A lone tryptophan, set in a helix, stands out among the many tyrosines and charged side chains of this binding site. The target is a gamma-glutamylcyclotransferase AIG2-like domain-containing protein from Deferribacter, possibly just one domain of it, and the binder is a nanobody.

Target sequence: MYEYFFFYGTLRFGCPVSSIILKTAKYITTITLHGNLYLTEDKYPVFVPGSSGTVVGDIFEVPSNLITQLDDYEDINSQYSPYKRVKMIKNNITFWVYAANENFIKQLNKSKKIPSGDWIKFIKKHRHKLVEK

Starting nanobody: QVQLVESGGGSVQAGGSLRLSCAASGYTGSIASYAWFRQAPGKGDERVAVIIRVVDYTNYADSVKGRFTISQDNAKNTVYLQMNSLKPEDTALYYCASGPKSWDKEDYRNWGQGTQVTVSS

The two are predicted to dock like this:
Amino acid sequence: MYEYFFFYGTLRFGCPVSSIILKTAKYITTITLHGNLYLTEDKYPVFVPGSSGTVVGDIFEVPSNLITQLDDYEDINSQYSPYKRVKMIKNNITFWVYAANENFIKQLNKSKKIPSGDWIKFIKKHRHKLVEK
Amino acid sequence: QVQLVESGGGSVQAGGSLRLSCAASGYTGSIASYAWFRQAPGKGDERVAVIIRVVDYTNYADSVKGRFTISQDNAKNTVYLQMNSLKPEDTALYYCASGPKSWDKEDYRNWGQGTQVTVSS
């Protein structure tokens, strides 16, 4: 069986490890959600849902047996993780999202906002600042 | 926040085997990948093996393919390098590295001190 996921960060189609971790998953389409992306200290994004702003992400059809590995990759059971896995709905499609947890929101650093809300656009523009030479 | 400690180095005759270990401590849930690197005297660093922690994907440098095997025991937060059919050119300081999830799968942010491997003829 399978579930839909919205990926907006390091697992987006085209990101380095996406084809490895999501090898058995299927890219469906790219959509937007309301909210903003914020860059963490470890240089990956966190989605904060909201009534405004725009975040670009990919819908994947994901085999249910991969969900435990995705939760591990996103480290959702750690007190240090910025994520929780929640269900959202858009265009009559229900999907999972790794969105900001309560601790991340309480300590939100607005200066870390990714203005475009588009991780792929951001890393293409800033890749030299994010890569150790 | 993550610390890496290597062990298992030493001297061995050509054709022999060694098994290196790299124990991770600290915030190990943040680790997306491990790698083994080596540095021979007067040479630059070479990444010899990589493992992606959550899916157990591995990749190797051509120079060690078929002879070296990277593996992990996530319950012990430890990564291993089994080195078989060792050659004198495998002589180097071997060190492990780890990185968080990243847009770049070669983004290693934690490094061990290394363990010496010496292969004599």

Every structure here is modelled, and every verdict on binding is a prediction from that model, not a measurement. Numbering runs sequentially along each chain, without an antibody scheme. Each variant is built on and compared with the best design so far, called the template. All swaps are in the nanobody.

## Position 109

In CDR3, Arg109 lies against target Asp42, forming a salt bridge and a hydrogen bond to its backbone. So, is arginine 109 to phenylalanine bad news for binding?

Yes, predicted binding suffers badly, and no reliable pose emerges. A phenyl ring has neither charge nor hydrogen-bond donors, so it probably cannot serve this acidic partner.

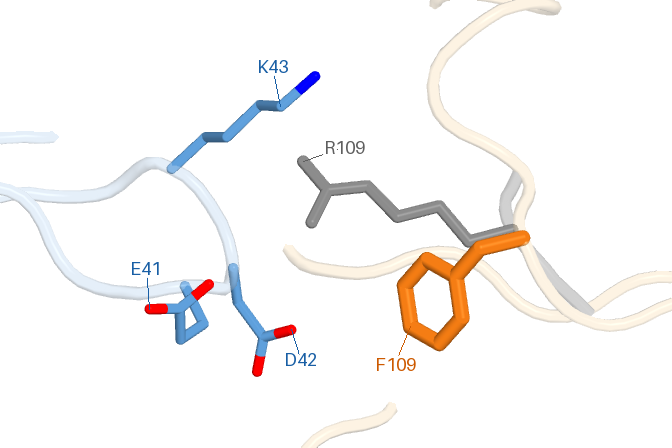
Arginine 109 to phenylalanine, laid onto the template's pose near target Glu41, Asp42 and Lys43, with the old side chain gray, the new one orange and the target blue. Each close-up shows one of several predicted models, with close polar atoms joined by dashes; some don't hold up in repeat predictions, and the text doesn't count them.

## Positions 56 and 106

Neither Asp56 in CDR2 nor Glu106 in CDR3 touches the target steadily. What would you predict for aspartate 56 to asparagine with glutamate 106 to aspartate?

Probably stronger engagement, and this becomes the template. Neither new residue makes a steady contact, though binder Ile52 gains target Ile20 and binder Lys105 leaves target Pro16. The contacts offer no clear explanation, and neither swap can claim the credit alone.

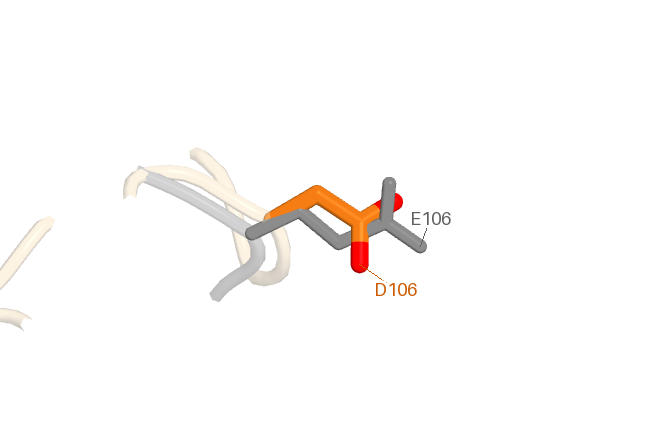
Glutamate 106 to aspartate, with no target residue close enough to draw.

## Positions 30 and 57

Ser30 in CDR1 grazes target Asp75, while Tyr57 in CDR2 rests on target Ile20. Does serine 30 to tyrosine with tyrosine 57 to phenylalanine help or hurt?

It hurts the prediction severely, leaving the pose uncertain. Phenylalanine keeps the ring that meets Ile20, so crowding at position 30 is a plausible cause, but the lost hydroxyl could also matter.

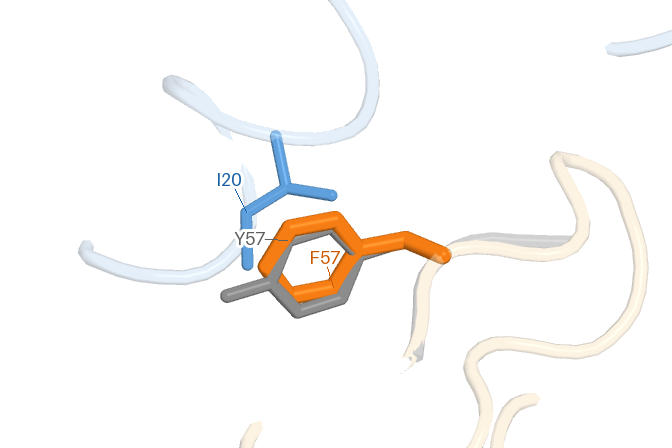
Tyrosine 57 to phenylalanine, laid onto the template's pose beside target Ile20.

## Position 29

Gly29 in CDR1 only brushes target Asp75. If glycine 29 to tryptophan is the only difference from the template, does binding stay the same?

No, it is predicted to fall sharply, with no convincing placement of the nanobody. The loop may need glycine's backbone freedom, or there may be no room for an indole ring.

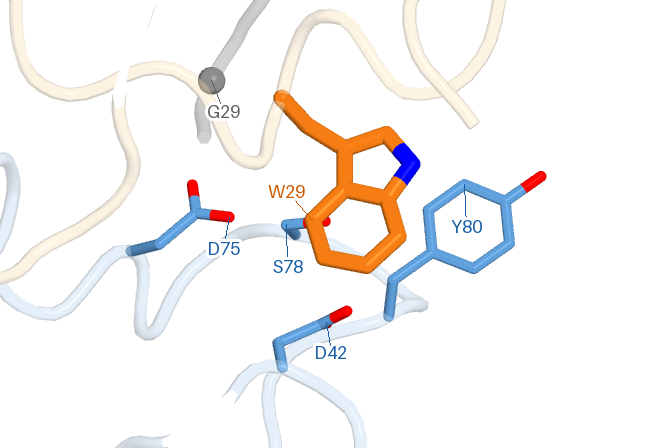
Glycine 29 to tryptophan near target Asp42, Asp75, Ser78 and Tyr80.

## Positions 27 and 53

Tyr27 in CDR1 hydrogen-bonds to target Asp75 and lies against it and Tyr80. Arg53 in CDR2 forms a salt bridge with target Asp72. Would you keep or drop a variant with tyrosine 27 to alanine and arginine 53 to lysine?

Drop it: predicted binding is far weaker, and the model settles on no pose. Alanine gives up both ring and hydroxyl, while lysine keeps the charge but loses arginine's reach and forked donor group. Either could be responsible.

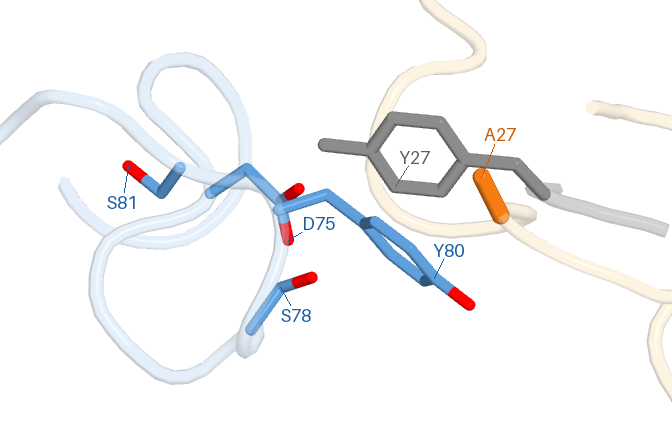
Tyrosine 27 to alanine beside target Asp75, Ser78, Tyr80 and Ser81.

## Positions 32 and 52

Ala32 in CDR1 just reaches target Tyr73, and Ile52 in CDR2 sits against target Ile20 and Ile21. With alanine 32 to tyrosine and isoleucine 52 to leucine, is the variant a stronger or weaker binder?

Much weaker, by prediction, and without a dependable pose. Tyrosine may overfill the space by Tyr73, or leucine's different branching may fit the isoleucines poorly.

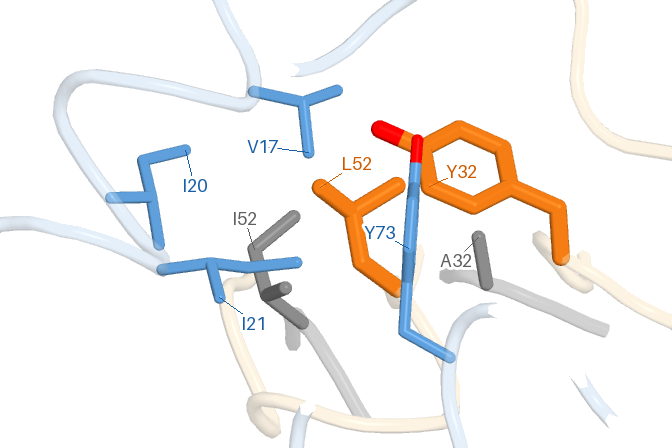
Isoleucine 52 to leucine and alanine 32 to tyrosine near target Val17, Ile20, Ile21 and Tyr73.

## Positions 103 and 104

In CDR3, Trp103 nestles against target Pro16 and Ile123, while Asp104 has no steady partner. Is tryptophan 103 to isoleucine with aspartate 104 to glutamate bad news?

Yes, modelled binding drops steeply, and the docking becomes unreliable. Isoleucine is still hydrophobic but may lack the broad, flat face this patch needs. The longer acid could contribute too.

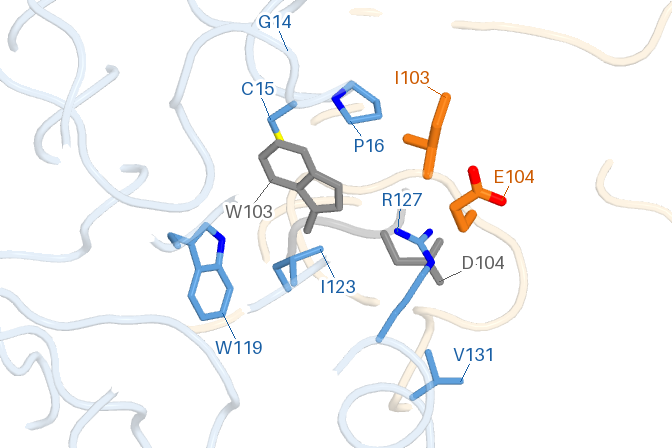
Tryptophan 103 to isoleucine and aspartate 104 to glutamate, laid onto the template's pose near target Pro16, Trp119, Ile123 and Arg127.

## Positions 103 and 109

Trp103 still covers target Pro16 and Ile123, and Arg109 contacts target Asp42, hydrogen-bonding to its backbone. What do you expect from tryptophan 103 to aspartate with arginine 109 to tryptophan?

Probably far weaker engagement, with no trustworthy pose. One swap brings a charge to a nonpolar patch, and the other removes the positive charge beside an acid. Both look unfavorable, although their effects cannot be separated.

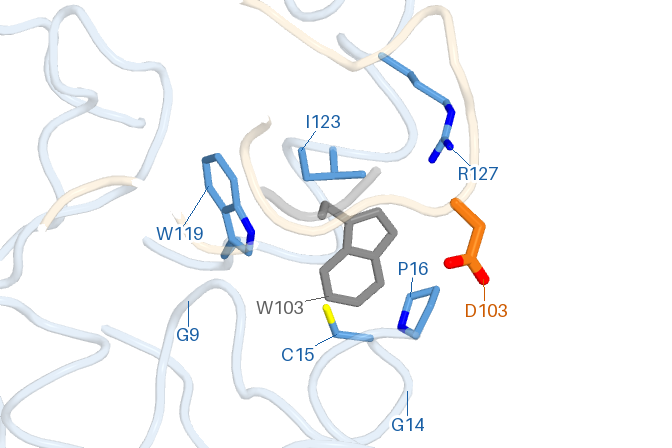
Tryptophan 103 to aspartate, laid onto the template's pose near target Cys15, Pro16, Trp119 and Ile123.

## Positions 54 and 104

Val54 in CDR2 touches target Ile21, Asp72 and Tyr73 and makes a backbone hydrogen bond with Gln69. Asp104 remains unpartnered. Does valine 54 to isoleucine with aspartate 104 to tyrosine help or hurt?

It hurts predicted binding. Ile54 keeps the old contacts and also presses on Gln69, while Tyr104 reaches target Lys129 and Val131. Added contact evidently need not mean a better fit, and these contacts do not explain the loss.

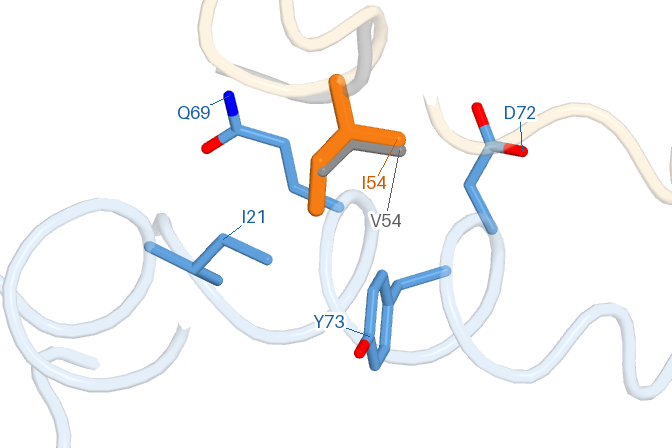
Valine 54 to isoleucine among target Ile21, Gln69, Asp72 and Tyr73.

## Position 105

Lys105 in CDR3 has no steady contact in the template. If lysine 105 to leucine is the only change, does binding remain the same?

No, it is predicted to increase, and the variant becomes the template. Leu105 settles against target Val17 and Ile20. A nonpolar side chain probably suits this greasy helix surface better than a charged one.

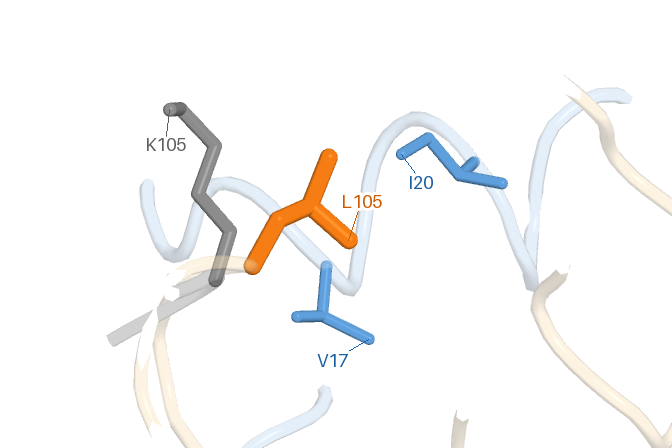
Lysine 105 to leucine beside target Val17 and Ile20.

## Positions 32 and 57

Ala32 skims target Tyr73, and Tyr57 leans on target Ile20. Would you keep or drop alanine 32 to proline with tyrosine 57 to serine?

Drop it: expected binding falls a long way, and no clear pose remains. Proline may distort CDR1, while serine removes the ring covering Ile20.

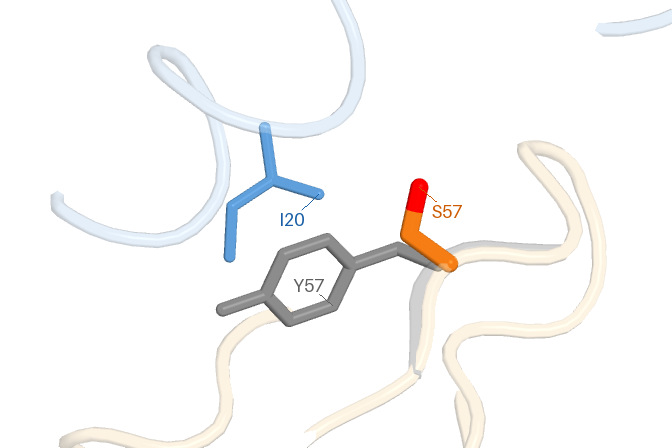
Tyrosine 57 to serine, laid onto the template's pose beside target Ile20.

## Positions 56 and 107

Neither Asn56 nor CDR3's Asp107 holds a steady contact. Does asparagine 56 to aspartate, restoring the original residue, with aspartate 107 to serine give a stronger or weaker binder?

Stronger, in the model, so both swaps enter the template. Neither new residue engages the target steadily, but other contacts shift. Binder Tyr27 now rests on target Ser78, binder Lys101 meets target Tyr83, and binder Arg53 hydrogen-bonds to the backbone of target Asp72. Meanwhile binder Ile52 and Val54 leave target Ile21, and Leu105 leaves target Ile20. The benefit seems indirect, perhaps a change in how the loops sit.

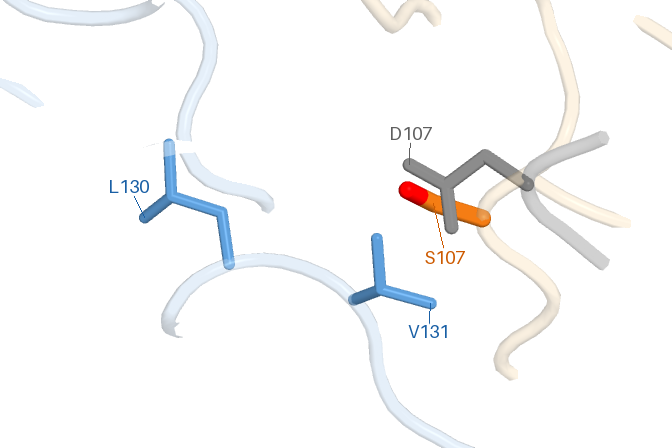
Aspartate 107 to serine near target Leu130 and Val131.

## Positions 104 and 106

In this template, Asp104 and Asp106 both form salt bridges with target Arg127, and Asp104 also touches target Pro16. Is aspartate 104 to glutamate with aspartate 106 to tyrosine bad news?

Yes, predicted binding suffers greatly. Glu104 touches target Val131 instead, and Tyr106 finds no steady partner. Binder Trp103 loses target Pro16, and binder Arg53 loses its bond to the target's backbone, although the hydrophobic contacts just lost at target Ile20 and Ile21 return. Losing the pairing with Arg127 is the likeliest cost.

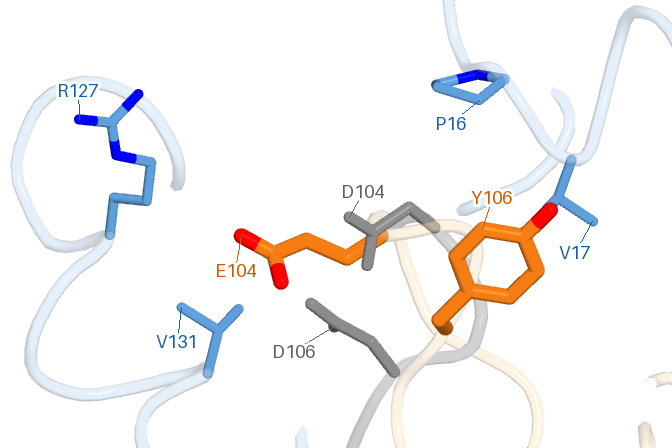
Aspartate 104 to glutamate and aspartate 106 to tyrosine near target Pro16, Val17, Arg127 and Val131.

## Positions 27 and 52

Tyr27 now hydrogen-bonds to target Asp75 and Ser78 and lies against them and Tyr80. Ile52 touches target Ile20. What would you predict for tyrosine 27 to phenylalanine with isoleucine 52 to threonine?

Probably much weaker engagement, with the pose in doubt. Phenylalanine lacks the hydrogen-bonding hydroxyl, and threonine brings a smaller, polar group to a hydrophobic contact. Either may account for the decline.

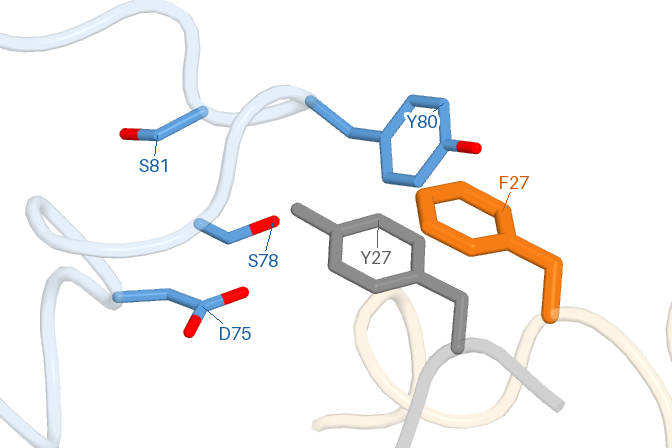
Tyrosine 27 to phenylalanine beside target Asp75, Ser78, Tyr80 and Ser81.

## Position 108

Tyr108 in CDR3 makes only glancing contact with target Glu132 and Lys133. Does tyrosine 108 to asparagine help or hurt?

It hurts the prediction heavily, and no credible pose is found. Such light contacts do not explain this, so the ring may instead support CDR3's shape.

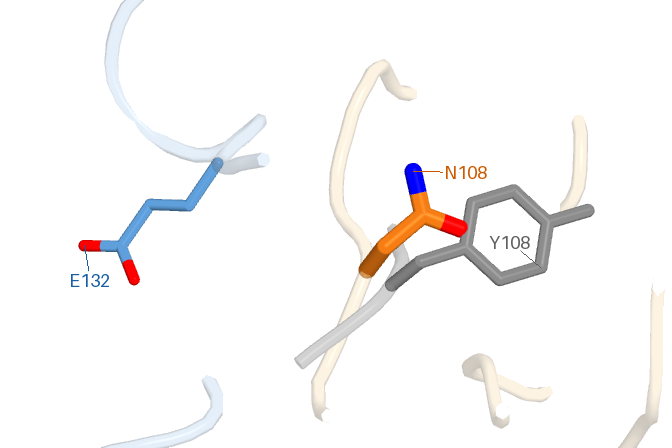
Tyrosine 108 to asparagine, laid onto the template's pose near target Glu132.

## What the target wants

The best design overall carries lysine 105 to leucine, glutamate 106 to aspartate and aspartate 107 to serine, with position 56 back at aspartate. Its predicted binding is far better than the start's, and its modelled interface is confident.

Final nanobody: QVQLVESGGGSVQAGGSLRLSCAASGYTGSIASYAWFRQAPGKGDERVAVIIRVVDYTNYADSVKGRFTISQDNAKNTVYLQMNSLKPEDTALYYCASGPKSWDLDSYRNWGQGTQVTVSS

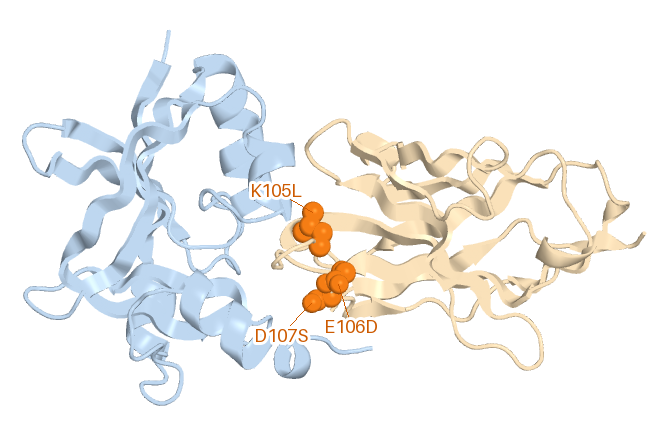
The final complex, with the target pale blue, the nanobody pale orange and side chains that differ from the start as orange spheres.

The predictions favor complementary charges. Binder Arg109 pairs with target Asp42 and Glu132, Arg53 with target Asp72, and Asp104 and Asp106 with target Arg127. Binder Lys101, never varied, pairs with target Glu74 amid the target's tyrosines.

They also favor well-fitted rings and nonpolar groups. Binder Trp103 spreads over target Cys15, Pro16, Trp119, Ile123, Lys124 and Arg127, and binder Tyr27 offers a ring and hydroxyl to the target loop holding Asp75, Ser78 and Tyr80. In CDR2, Ile52, Val55 and Tyr57 cover target Ile20 and Ile21, while Val54 fits against target Asp72 and Tyr73. Leucine is preferred to lysine at binder position 105, although its contacts do not persist in the final model.

Single swaps argue against tryptophan at binder position 29, phenylalanine at 109 and asparagine at 108. With less certainty, because the swaps came in pairs, the predictions also disfavor enlarging binder Ser30 or Ala32, shrinking Trp103, removing the hydroxyl of Tyr27, or replacing the short acids that face target Arg127.